# An antibody Fv against an SRPBCC protein, step by step

We began with an antibody Fv that had no convincing modelled position on its target, an SRPBCC domain-containing protein from a Candidatus Bathyarchaeota archaeon. Every structure and binding effect here was inferred by computation, and none was observed in an experiment.

The target: MTTMEFKLTLNAPIETVWHTWTDSKDITNWFSPEAYIDPRMGGPYELYFDPSNHDHQSTKGCKITEIKPRTSLGFQWRGPDMFNETMNDPAPITFVHITFEVDSEKTHITVHHGGWGKGEKWEEAKAWHIRAWEGVLAGLEKYLG

The starting design: VH: EVQLVQSGAEVKKPGASVKVSCKASGYTSILDFSYWVRQAPGQGLEWIGEIFIVIKNANFNEKFKSRATLTVDTSTSTAYLELSSLRSEDTAVYYCARYGPGYYWGQGTLVTVSS VL: DIQMTQSPSSLSASVGDRVTITCKASQNIEKYLAWFQQKPGKAPKGLIRSASSLESGVPSRFSGSGSGTDFTLTISSLQPEDFATYYCQQYNSYPLTFGQGTKVEIK

Predicted starting complex, target first:
């Protein structure tokens, strides 16, 4: 089972980059249309991709599992509804972990997405998420300019 | 299930622009990707770019980045490719595709660029 | 850019033959490879995603294998409707890239 990994150097100071991942309003400029994040251990990390229905296409119910300000952030992940039988049953199975490092006047982040099961349906879920992460993280780069 | 219907064939002069539409019917997801491929006569497939519909972020093959625009109108479930500064080498069939639970392809739109 | 190289560029085969098409990536793409079938004048049709997962409605005579850089599409018993051009495509990283195609012709 392979953990996904993405590495980026972002054109912003670490405080700014940290804020884009941990502030409900800021994250809506690049990741999801709506969000509810309380950046504390066990706080919600909820991204709503369908604003008309927060129970679908969302990370509703996902919690922060690690938080060290400007250093690391971990949270549970729910996949899109089409992956409910694998990623979300009986509860969120996969998880995201991000490390943040200063790189001169920029910030280097490493995004890991782990907890993937085995089988054809899981491979489809992984494949979808690779495309989604690439799109979302490219959006973050553009947002930070 | 999902059907993608593209706009009709176009004949353009060098230097003009073309805008190809791709309307989706059936169930679709805001989490889908809409992407575009072209195929010149007798040639293989070439990826132009894609747009992640929910955040409307587009990514392009560098070859097209300066001349291509991808947009989506979620109220009509229609994606658009606009390609400007057309050259004869842009003569091709342009396909839209939608990636999500499955891969769905439009029927293709022939764009002919001639003087 | 990740280059995808297919082999052979074309082949001739008879109904009932076992056909094997290979696709090589210029760098590791794990299992993020799709196979498409295209008949003349038609849009491409998805056959396989994730290197080995058949798309809905695709006959079981089609199979895919491989990971990393080397991938194979196999048709176990060629049927008349299988004469077409086959493309691989990587979706591991941008830009998405296709192989040059393999034309399967009737002998």
């Amino acid at each position: 089972m392979t953990t996904m990994e993405f590495k980026l150097t972002l054109n912003a100071p670490i405080e700014t980059v940290w804020h884009t991942w941990t502030d409900s309003k800021d994250i809506t400029n690049w990741f999801s249309p709506e969000a509810y994040i309380d950046p504390r251990m066990g706080g919600p990390y909820e991204l709503y991709f369908d604003p008309s229905n927060h129970d679908h296409q969302s990370t509703k119910g996902c919690k922060i599992t690690e938080i060290k300000p400007r250093t690391s952030l971990g949270f549970q992940w729910r996949g899109p509804d089409m992956f409910n039988e694998t990623m979300n049953d009986p509860a969120p199975i996969t998880f995201v972990h991000i490390t943040f490092e200063v790189d001169s006047e920029k910030t280097h982040i490493t995004v890991h997405h782990g907890g993937w099961g085995k089988g054809e349906k899981w491979e489809e879920a992984k494949a979808w998420h690779i495309r989604a992460w690439e799109g979302v993280l490219a959006g973050l780069e553009k947002y930070l300019g | 299930e999902v059907q993608l219907v593209q706009s009709g064939a176009e004949v353009k002069k060098p230097g003009a622009s073309v805008k190809v539409s791709c309307k989706a019917s059936g169930y679709t997801s805001i989490l889908d990707f809409s992407y575009w491929v072209r195929q010149a006569p007798g040639q293989g497939l070439e990826w132009i770019g894609e747009i992640f519909i929910v955040i409307k972020n587009a990514n392009f093959n560098e070859k097209f980045k300066s001349r291509a625009t991808l947009t989506v109108d979620t109220s009509t479930s229609t994606a658009y490719l606009e390609l400007s500064s057309l050259r004869s080498e842009d003569t091709a069939v342009y396909y839209c595709a939608r990636y999500g639970p499955g891969y769905y392809w439009g029927q293709g739109t022939l764009v002919t660029v001639s003087s | 850019d990740i280059q995808m190289t297919q082999s052979p560029s074309s082949l001739s085969a008879s109904v009932g033959d076992r056909v094997t098409i290979t696709c090589k990536a210029s760098q590791n793409i794990e299992k993020y490879l799709a196979w498409f079938q295209q008949k003349p004048g038609k849009a491409p049709k998805g056959l396989i995603r994730s290197a080995s997962s058949l798309e809905s409605g695709v006959p079981s005579r089609f199979s895919g294998s491989g990971s990393g850089t080397d991938f194979t599409l196999t048709i176990s018993s060629l049927q008349p409707e299988d004469f077409a051009t086959y493309y691989c495509q990587q979706y591991n990283s941008y830009p998405l890239t296709f192989g040059q195609g393999t034309k399967v012709e009737i002998k």

HC and LC mark the binder's heavy and light chains, each numbered sequentially rather than by an antibody convention. At each step, a script mutated the best design so far, which we'll call the template.

## 1. HC Asn57Gly

First came HC Asn57Gly, in CDR-H2. Without a reliable starting pose, we couldn't say what the asparagine touched.

Think of this mutation as a large upgrade to predicted binding. The Fv now settled into place, with the glycine just grazing target Gly135 and Gly139. Glycines leave a helix surface flat, so removing our side chain probably allowed a close approach. This became the template.

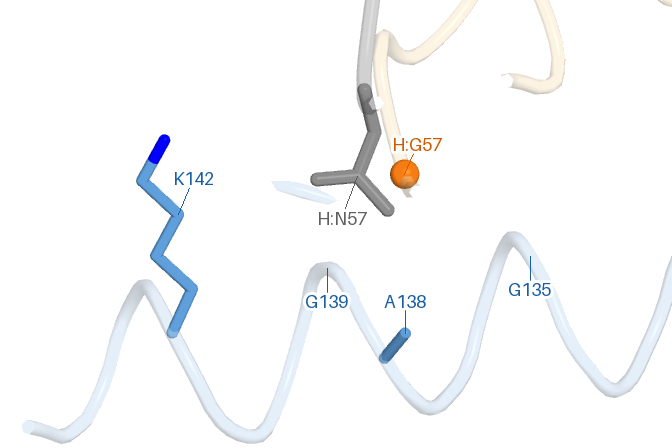
HC Asn57Gly, with the old side chain in gray, the new residue in orange, and target Gly135, Ala138, Gly139 and Lys142 in blue. Each close-up shows one of several predicted models, with close polar atoms joined by dashes; the description keeps to bonds found in a majority of the models.

## 2. LC Ser53Thr

Next, LC Ser53Thr changed a CDR-L2 serine that hydrogen-bonded to target Glu120.

With threonine, the binder was predicted to hold the target about as firmly. The hydrogen bond survived, as you might expect with the hydroxyl retained. Elsewhere, HC Tyr103 bonded to target Arg131 and LC Tyr32 met target Ile130, without evident benefit. The template stayed.

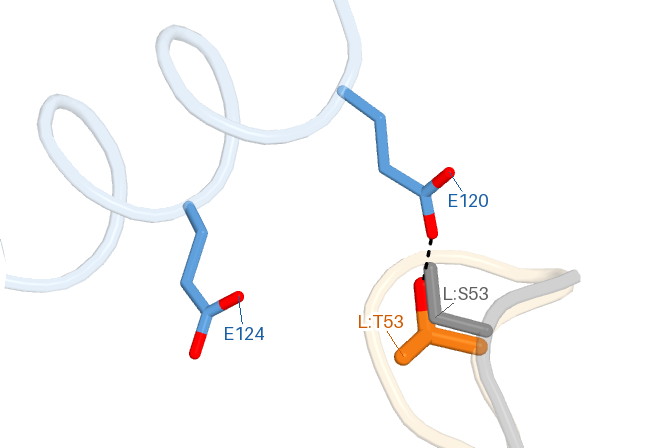
LC Ser53Thr beside target Glu120 and Glu124.

## 3. HC Glu50Asn

HC Glu50Asn replaced a CDR-H2 glutamate that formed a salt bridge with target Arg131.

Once it was introduced, the Fv became a far weaker binder in the prediction, with no dependable pose. Asparagine is shorter and uncharged, so losing that bridge was the likely cause. Glutamate stayed.

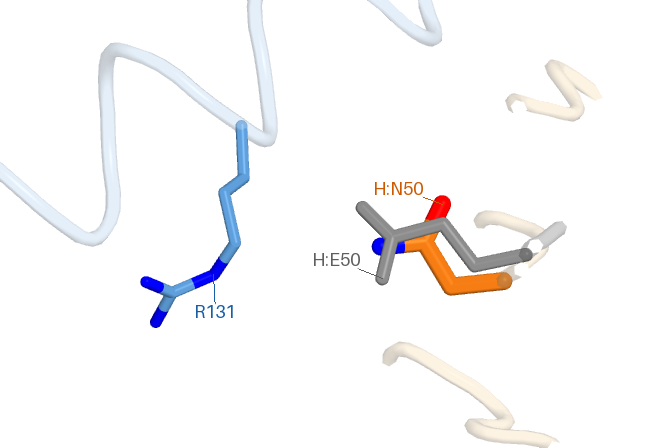
HC Glu50Asn with target Arg131.

## 4. LC Tyr91Thr

In CDR-L3, LC Tyr91Thr replaced a ring that rested against target Ala127.

As a variant of the template, this was a stronger predicted binder. Threonine only brushed target Ile130 and Arg131, but LC Tyr32 traded its hydrogen bond to target Glu123 for packing against Lys126 and Ile130. Perhaps the smaller residue let the light chain sit more comfortably on the helix. The mutation was carried forward.

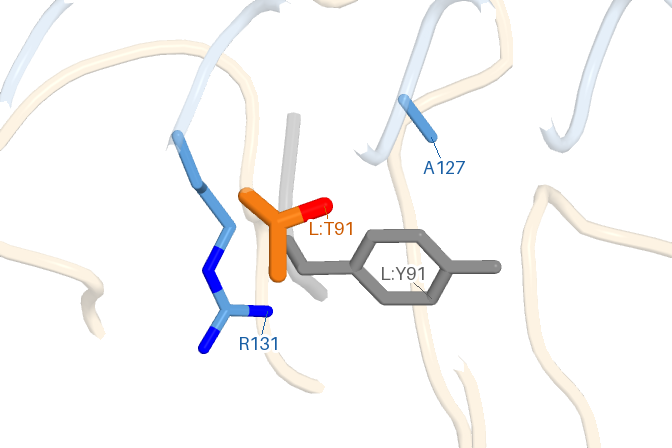
LC Tyr91Thr near target Ala127 and Arg131.

## 5. HC Ile55Trp

Back in CDR-H2, HC Ile55Trp changed a residue nestled against target Phe31, Gly135 and Val136.

Think of this one as a large downgrade to predicted binding. The Fv could no longer be placed reliably. Both residues are hydrophobic, so the trouble was presumably tryptophan's bulk. The template stood.

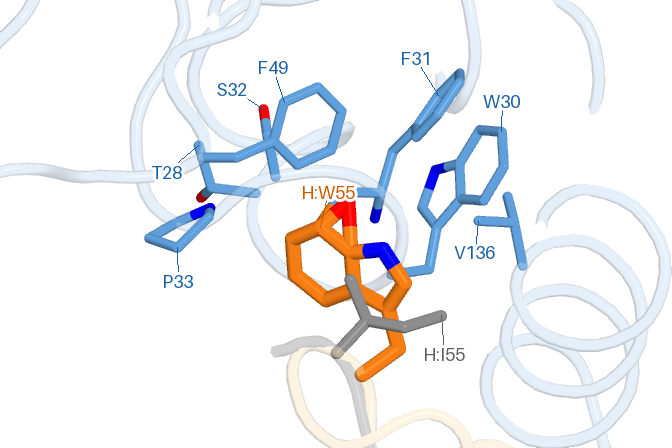
HC Ile55Trp among target residues including Trp30, Phe31, Phe49 and Val136.

## 6. LC Ser50Thr and LC Thr91Trp

Here LC Ser50Thr came with LC Thr91Trp. The CDR-L2 serine had skimmed target Glu123, Glu124 and Ala127, while Thr91 had lightly touched target Ile130 and Arg131.

With both, the modelled binder held the target less firmly. LC Thr50 packed against target Glu124, and LC Trp91 against Ala127 and Arg131, but LC Tyr32 lost target Lys126 and Ile130. Restoring a ring at LC 91 may have undone the earlier gain, though we can't separate the two mutations. Neither was kept.

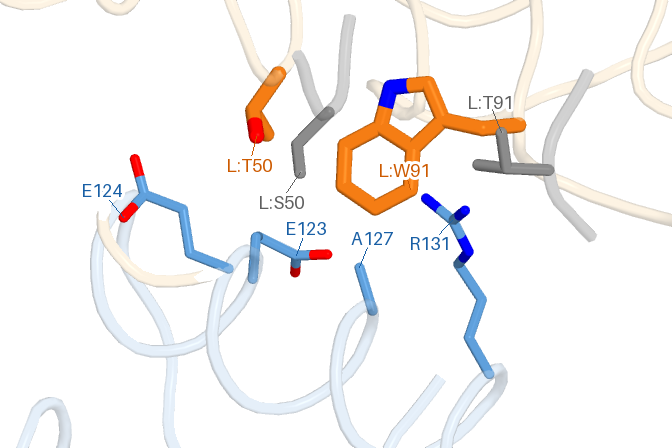
LC Thr91Trp and LC Ser50Thr with target Glu123, Glu124, Ala127 and Arg131.

## 7. HC Ile55Val and LC Tyr94Phe

This step paired HC Ile55Val with LC Tyr94Phe. The isoleucine lay against target Phe31, Gly135 and Val136, and the CDR-L3 tyrosine against target Glu134.

Once these were introduced, the Fv became a tighter predicted binder. Valine kept target Phe31 and Val136, while phenylalanine touched Arg131 as well as Glu134. HC Glu50 also gained packing against target Arg131. Trimming a methyl and a hydroxyl may have eased the fit, but the credit belonged to the pair. Both entered the template.

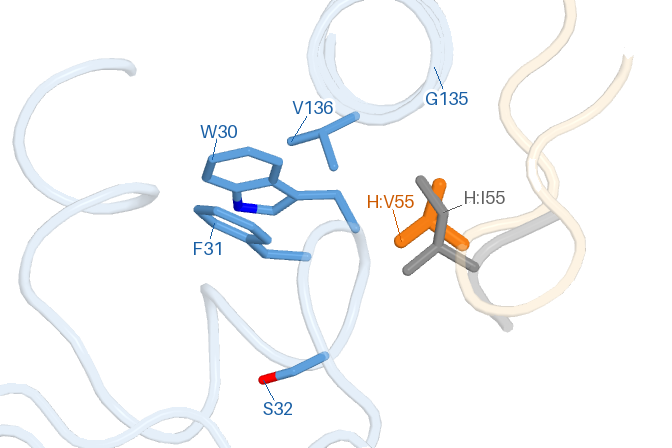
HC Ile55Val beside target Trp30, Phe31, Ser32, Gly135 and Val136.

## 8. HC Gly57Leu and LC Ser52Gly

Then came HC Gly57Leu and LC Ser52Gly. The glycine had grazed target Gly135, Ala138 and Gly139, and the CDR-L2 serine had scarcely reached target Glu120.

As a variant of the template, this was a far weaker predicted binder, lacking a trustworthy pose. I'd suspect leucine of crowding the helix, since asparagine there also gave no clear pose, though the LC mutation may have contributed. Both were dropped.

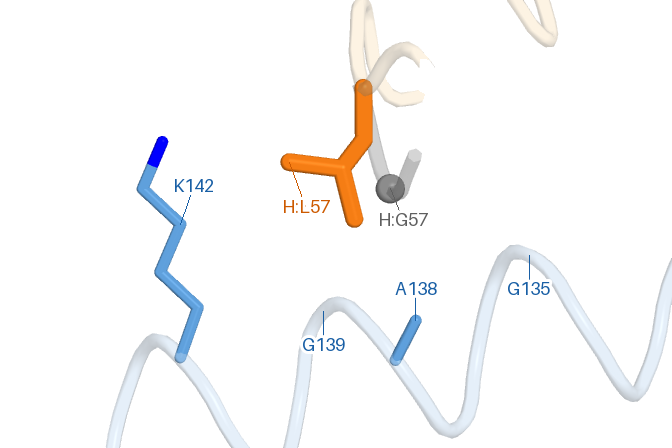
HC Gly57Leu facing target Gly135, Ala138, Gly139 and Lys142.

## 9. LC Tyr32Trp and LC Ser52Arg

LC Tyr32Trp changed the CDR-L1 ring lying on target Lys126, Ala127 and Ile130, and LC Ser52Arg changed the serine at the fringe of target Glu120.

Think of the pair as roughly neutral for predicted binding. Tryptophan lay on target Glu123, Glu124 and Ala127, and both LC Arg52 and LC Lys31 formed salt bridges with target Glu120. CDR-H1 gained contacts too, but HC Glu50, Tyr99 and Pro101 each lost some packing. Gains and losses may have cancelled, and the template remained.

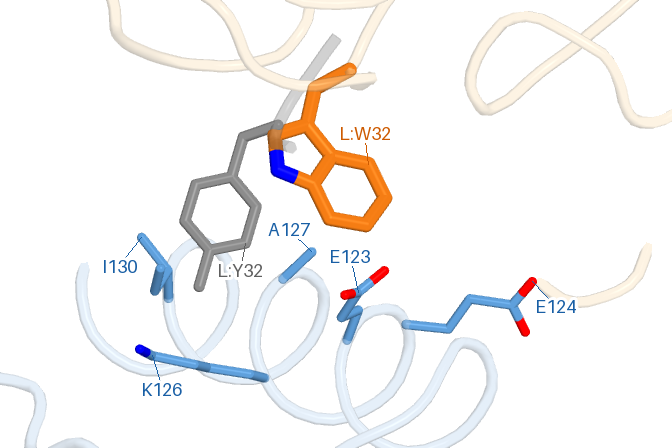
LC Tyr32Trp with target Glu123, Glu124, Lys126, Ala127 and Ile130.

## 10. HC Glu50Gln and LC Arg49Phe

HC Glu50Gln and LC Arg49Phe each changed a salt-bridging residue: the glutamate paired with target Arg131, and the framework arginine with target Glu124.

With these mutations, the binder was predicted to hold the target far less firmly. Glutamine hardly reached Arg131, phenylalanine merely leaned on Glu124, and HC Tyr99 lost target Trp128. The missing charge pairs were the likely reason, in shares this step couldn't resolve. Neither mutation was kept.

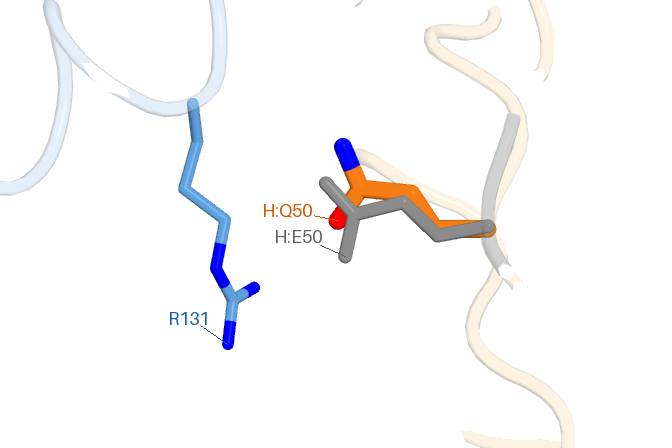
HC Glu50Gln beside target Arg131.

## 11. LC Ser50Arg

LC Ser50Arg put a positive charge where serine had skimmed target Glu123, Glu124 and Ala127.

Once it was introduced, the modelled Fv became neither appreciably tighter nor weaker. Arginine packed against both glutamates without forming a salt bridge. HC Leu31 gained target Trp128, while HC Val55, HC Tyr99 and LC Tyr32 lost some packing, possibly offsetting any benefit. Serine stayed.

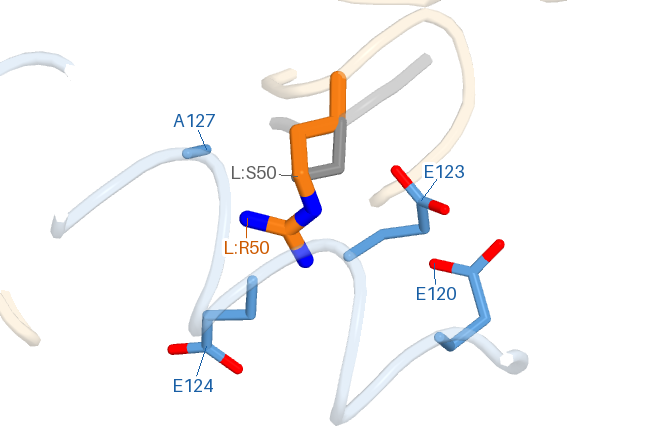
LC Ser50Arg near target Glu120, Glu123, Glu124 and Ala127.

## 12. HC Pro101Ile and HC Tyr103Phe

In CDR-H3, HC Pro101Ile replaced a proline resting on target Met82, and HC Tyr103Phe a tyrosine in faint contact with target Arg131.

As a variant of the template, this was predicted to bind about equally well. Isoleucine kept Met82, phenylalanine made no lasting contact, and HC Tyr99 lost target Trp128. Apparently another hydrophobic residue could serve at HC 101, and the hydroxyl at HC 103 mattered little. The template was unchanged.

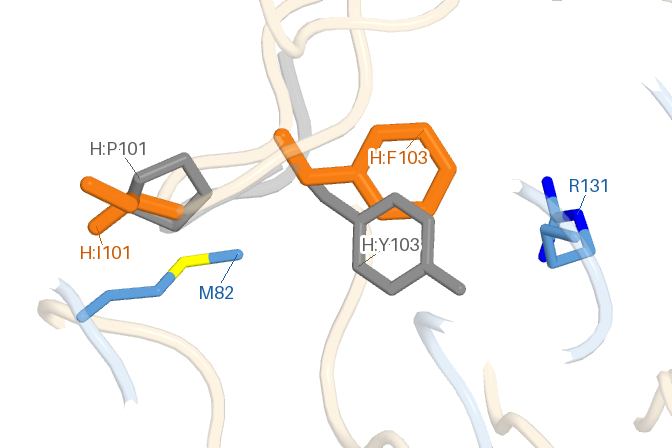
HC Pro101Ile and HC Tyr103Phe with target Met82 and Arg131.

## 13. HC Val55Ile and HC Tyr103Leu

HC Val55Ile restored isoleucine where valine touched target Phe31 and Val136, while HC Tyr103Leu replaced the ring that brushed target Arg131.

Think of these as about neutral for predicted binding. Isoleucine kept valine's partners, and leucine found no steady one. That hinted that LC Tyr94Phe mattered more in step 7, although it was never tried alone. We kept the template.

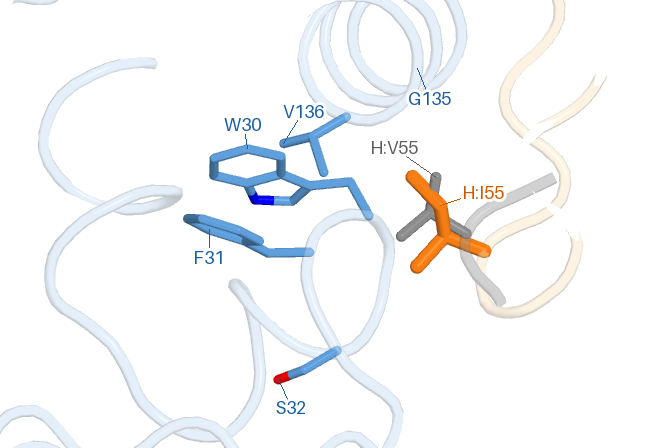
HC Val55Ile beside target Trp30, Phe31, Ser32, Gly135 and Val136.

## 14. HC Glu50Gln

HC Glu50Gln then came by itself, at the glutamate that both packed and paired with target Arg131.

With glutamine, the binder held the target far less firmly in the prediction, and no reliable pose emerged. Glutamine is nearly the same size as glutamate, so this pointed to the charge itself, in agreement with steps 3 and 10. Glutamate stayed.

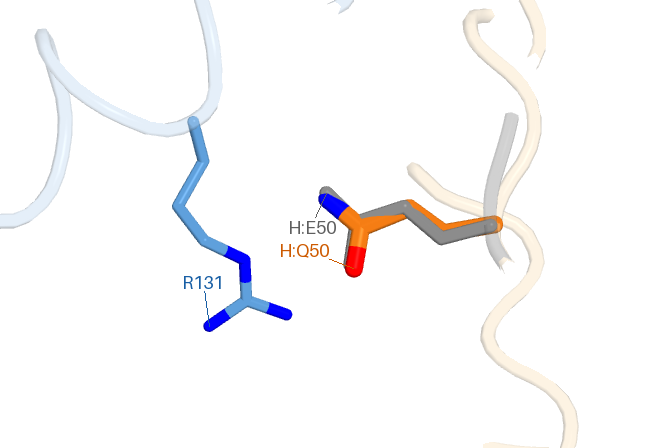
HC Glu50Gln laid onto the earlier design's pose, with target Arg131.

## 15. HC Phe33Tyr

HC Phe33Tyr added a hydroxyl to a CDR-H1 ring seated against target Trp128, Arg131 and Ala132.

Once it was introduced, the Fv became a far weaker predicted binder. Tyrosine kept those contacts and even hydrogen-bonded to the backbone of Trp128 and Ala132. But HC Glu50, HC Tyr99 and LC Tyr32 lost packing against target Arg131, Trp128 and Lys126, respectively. Accommodating the hydroxyl may have nudged the wider interface out of place. Phenylalanine stayed.

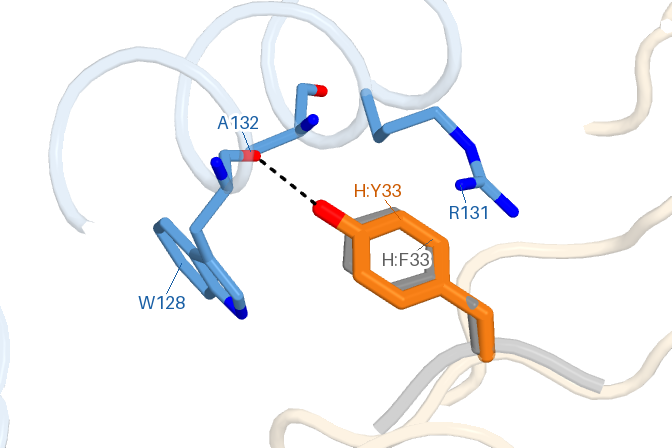
HC Phe33Tyr against target Trp128, Arg131 and Ala132.

## What this target wants

The best design came from step 7. It carried HC Asn57Gly, HC Ile55Val, LC Tyr91Thr and LC Tyr94Phe, with a confidently modelled interface and far better predicted binding than the start.

Its sequence: VH: EVQLVQSGAEVKKPGASVKVSCKASGYTSILDFSYWVRQAPGQGLEWIGEIFIVVKGANFNEKFKSRATLTVDTSTSTAYLELSSLRSEDTAVYYCARYGPGYYWGQGTLVTVSS VL: DIQMTQSPSSLSASVGDRVTITCKASQNIEKYLAWFQQKPGKAPKGLIRSASSLESGVPSRFSGSGSGTDFTLTISSLQPEDFATYYCQQTNSFPLTFGQGTKVEIK

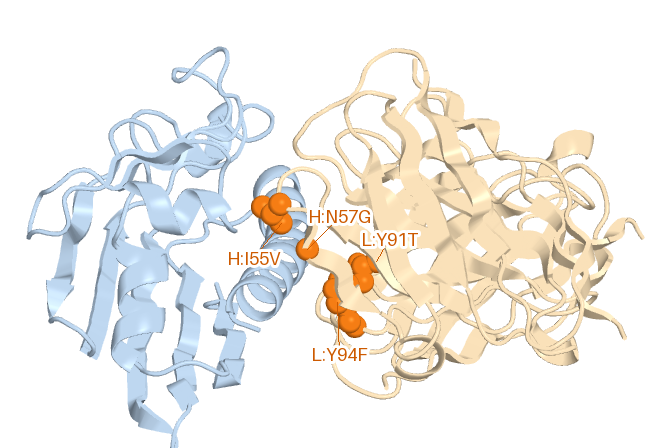
The whole final complex, with the target pale blue, the binder pale orange and the side chains changed from the start as orange spheres.

So what did the predictions favor? At the center, they favored a negative charge at HC 50, facing target Arg131, and phenylalanine at HC 33. Around these, the rings of HC Phe52, HC Tyr99, LC Tyr32 and LC Phe94 covered the target helix from Lys126 to Val136.

Where space seemed tight, they favored modest residues: glycine at HC 57, valine or isoleucine at HC 55, and threonine at LC 91.

Farther out, hydrophobic HC Ile30, Leu31, Val54 and Pro101 met the target loops around Phe49 and Met82, while LC Arg49 and Ser53 engaged target Glu124 and Glu120. Extra arginines near that acidic patch brought no clear gain, and HC 103 was forgiving.

The predictions argued against neutralizing HC 50, adding a hydroxyl at HC 33, or putting bulk at HC 55 and probably at HC 57 and LC 91. Above all, they favored preserving the fit around target Arg131 over simply adding contacts.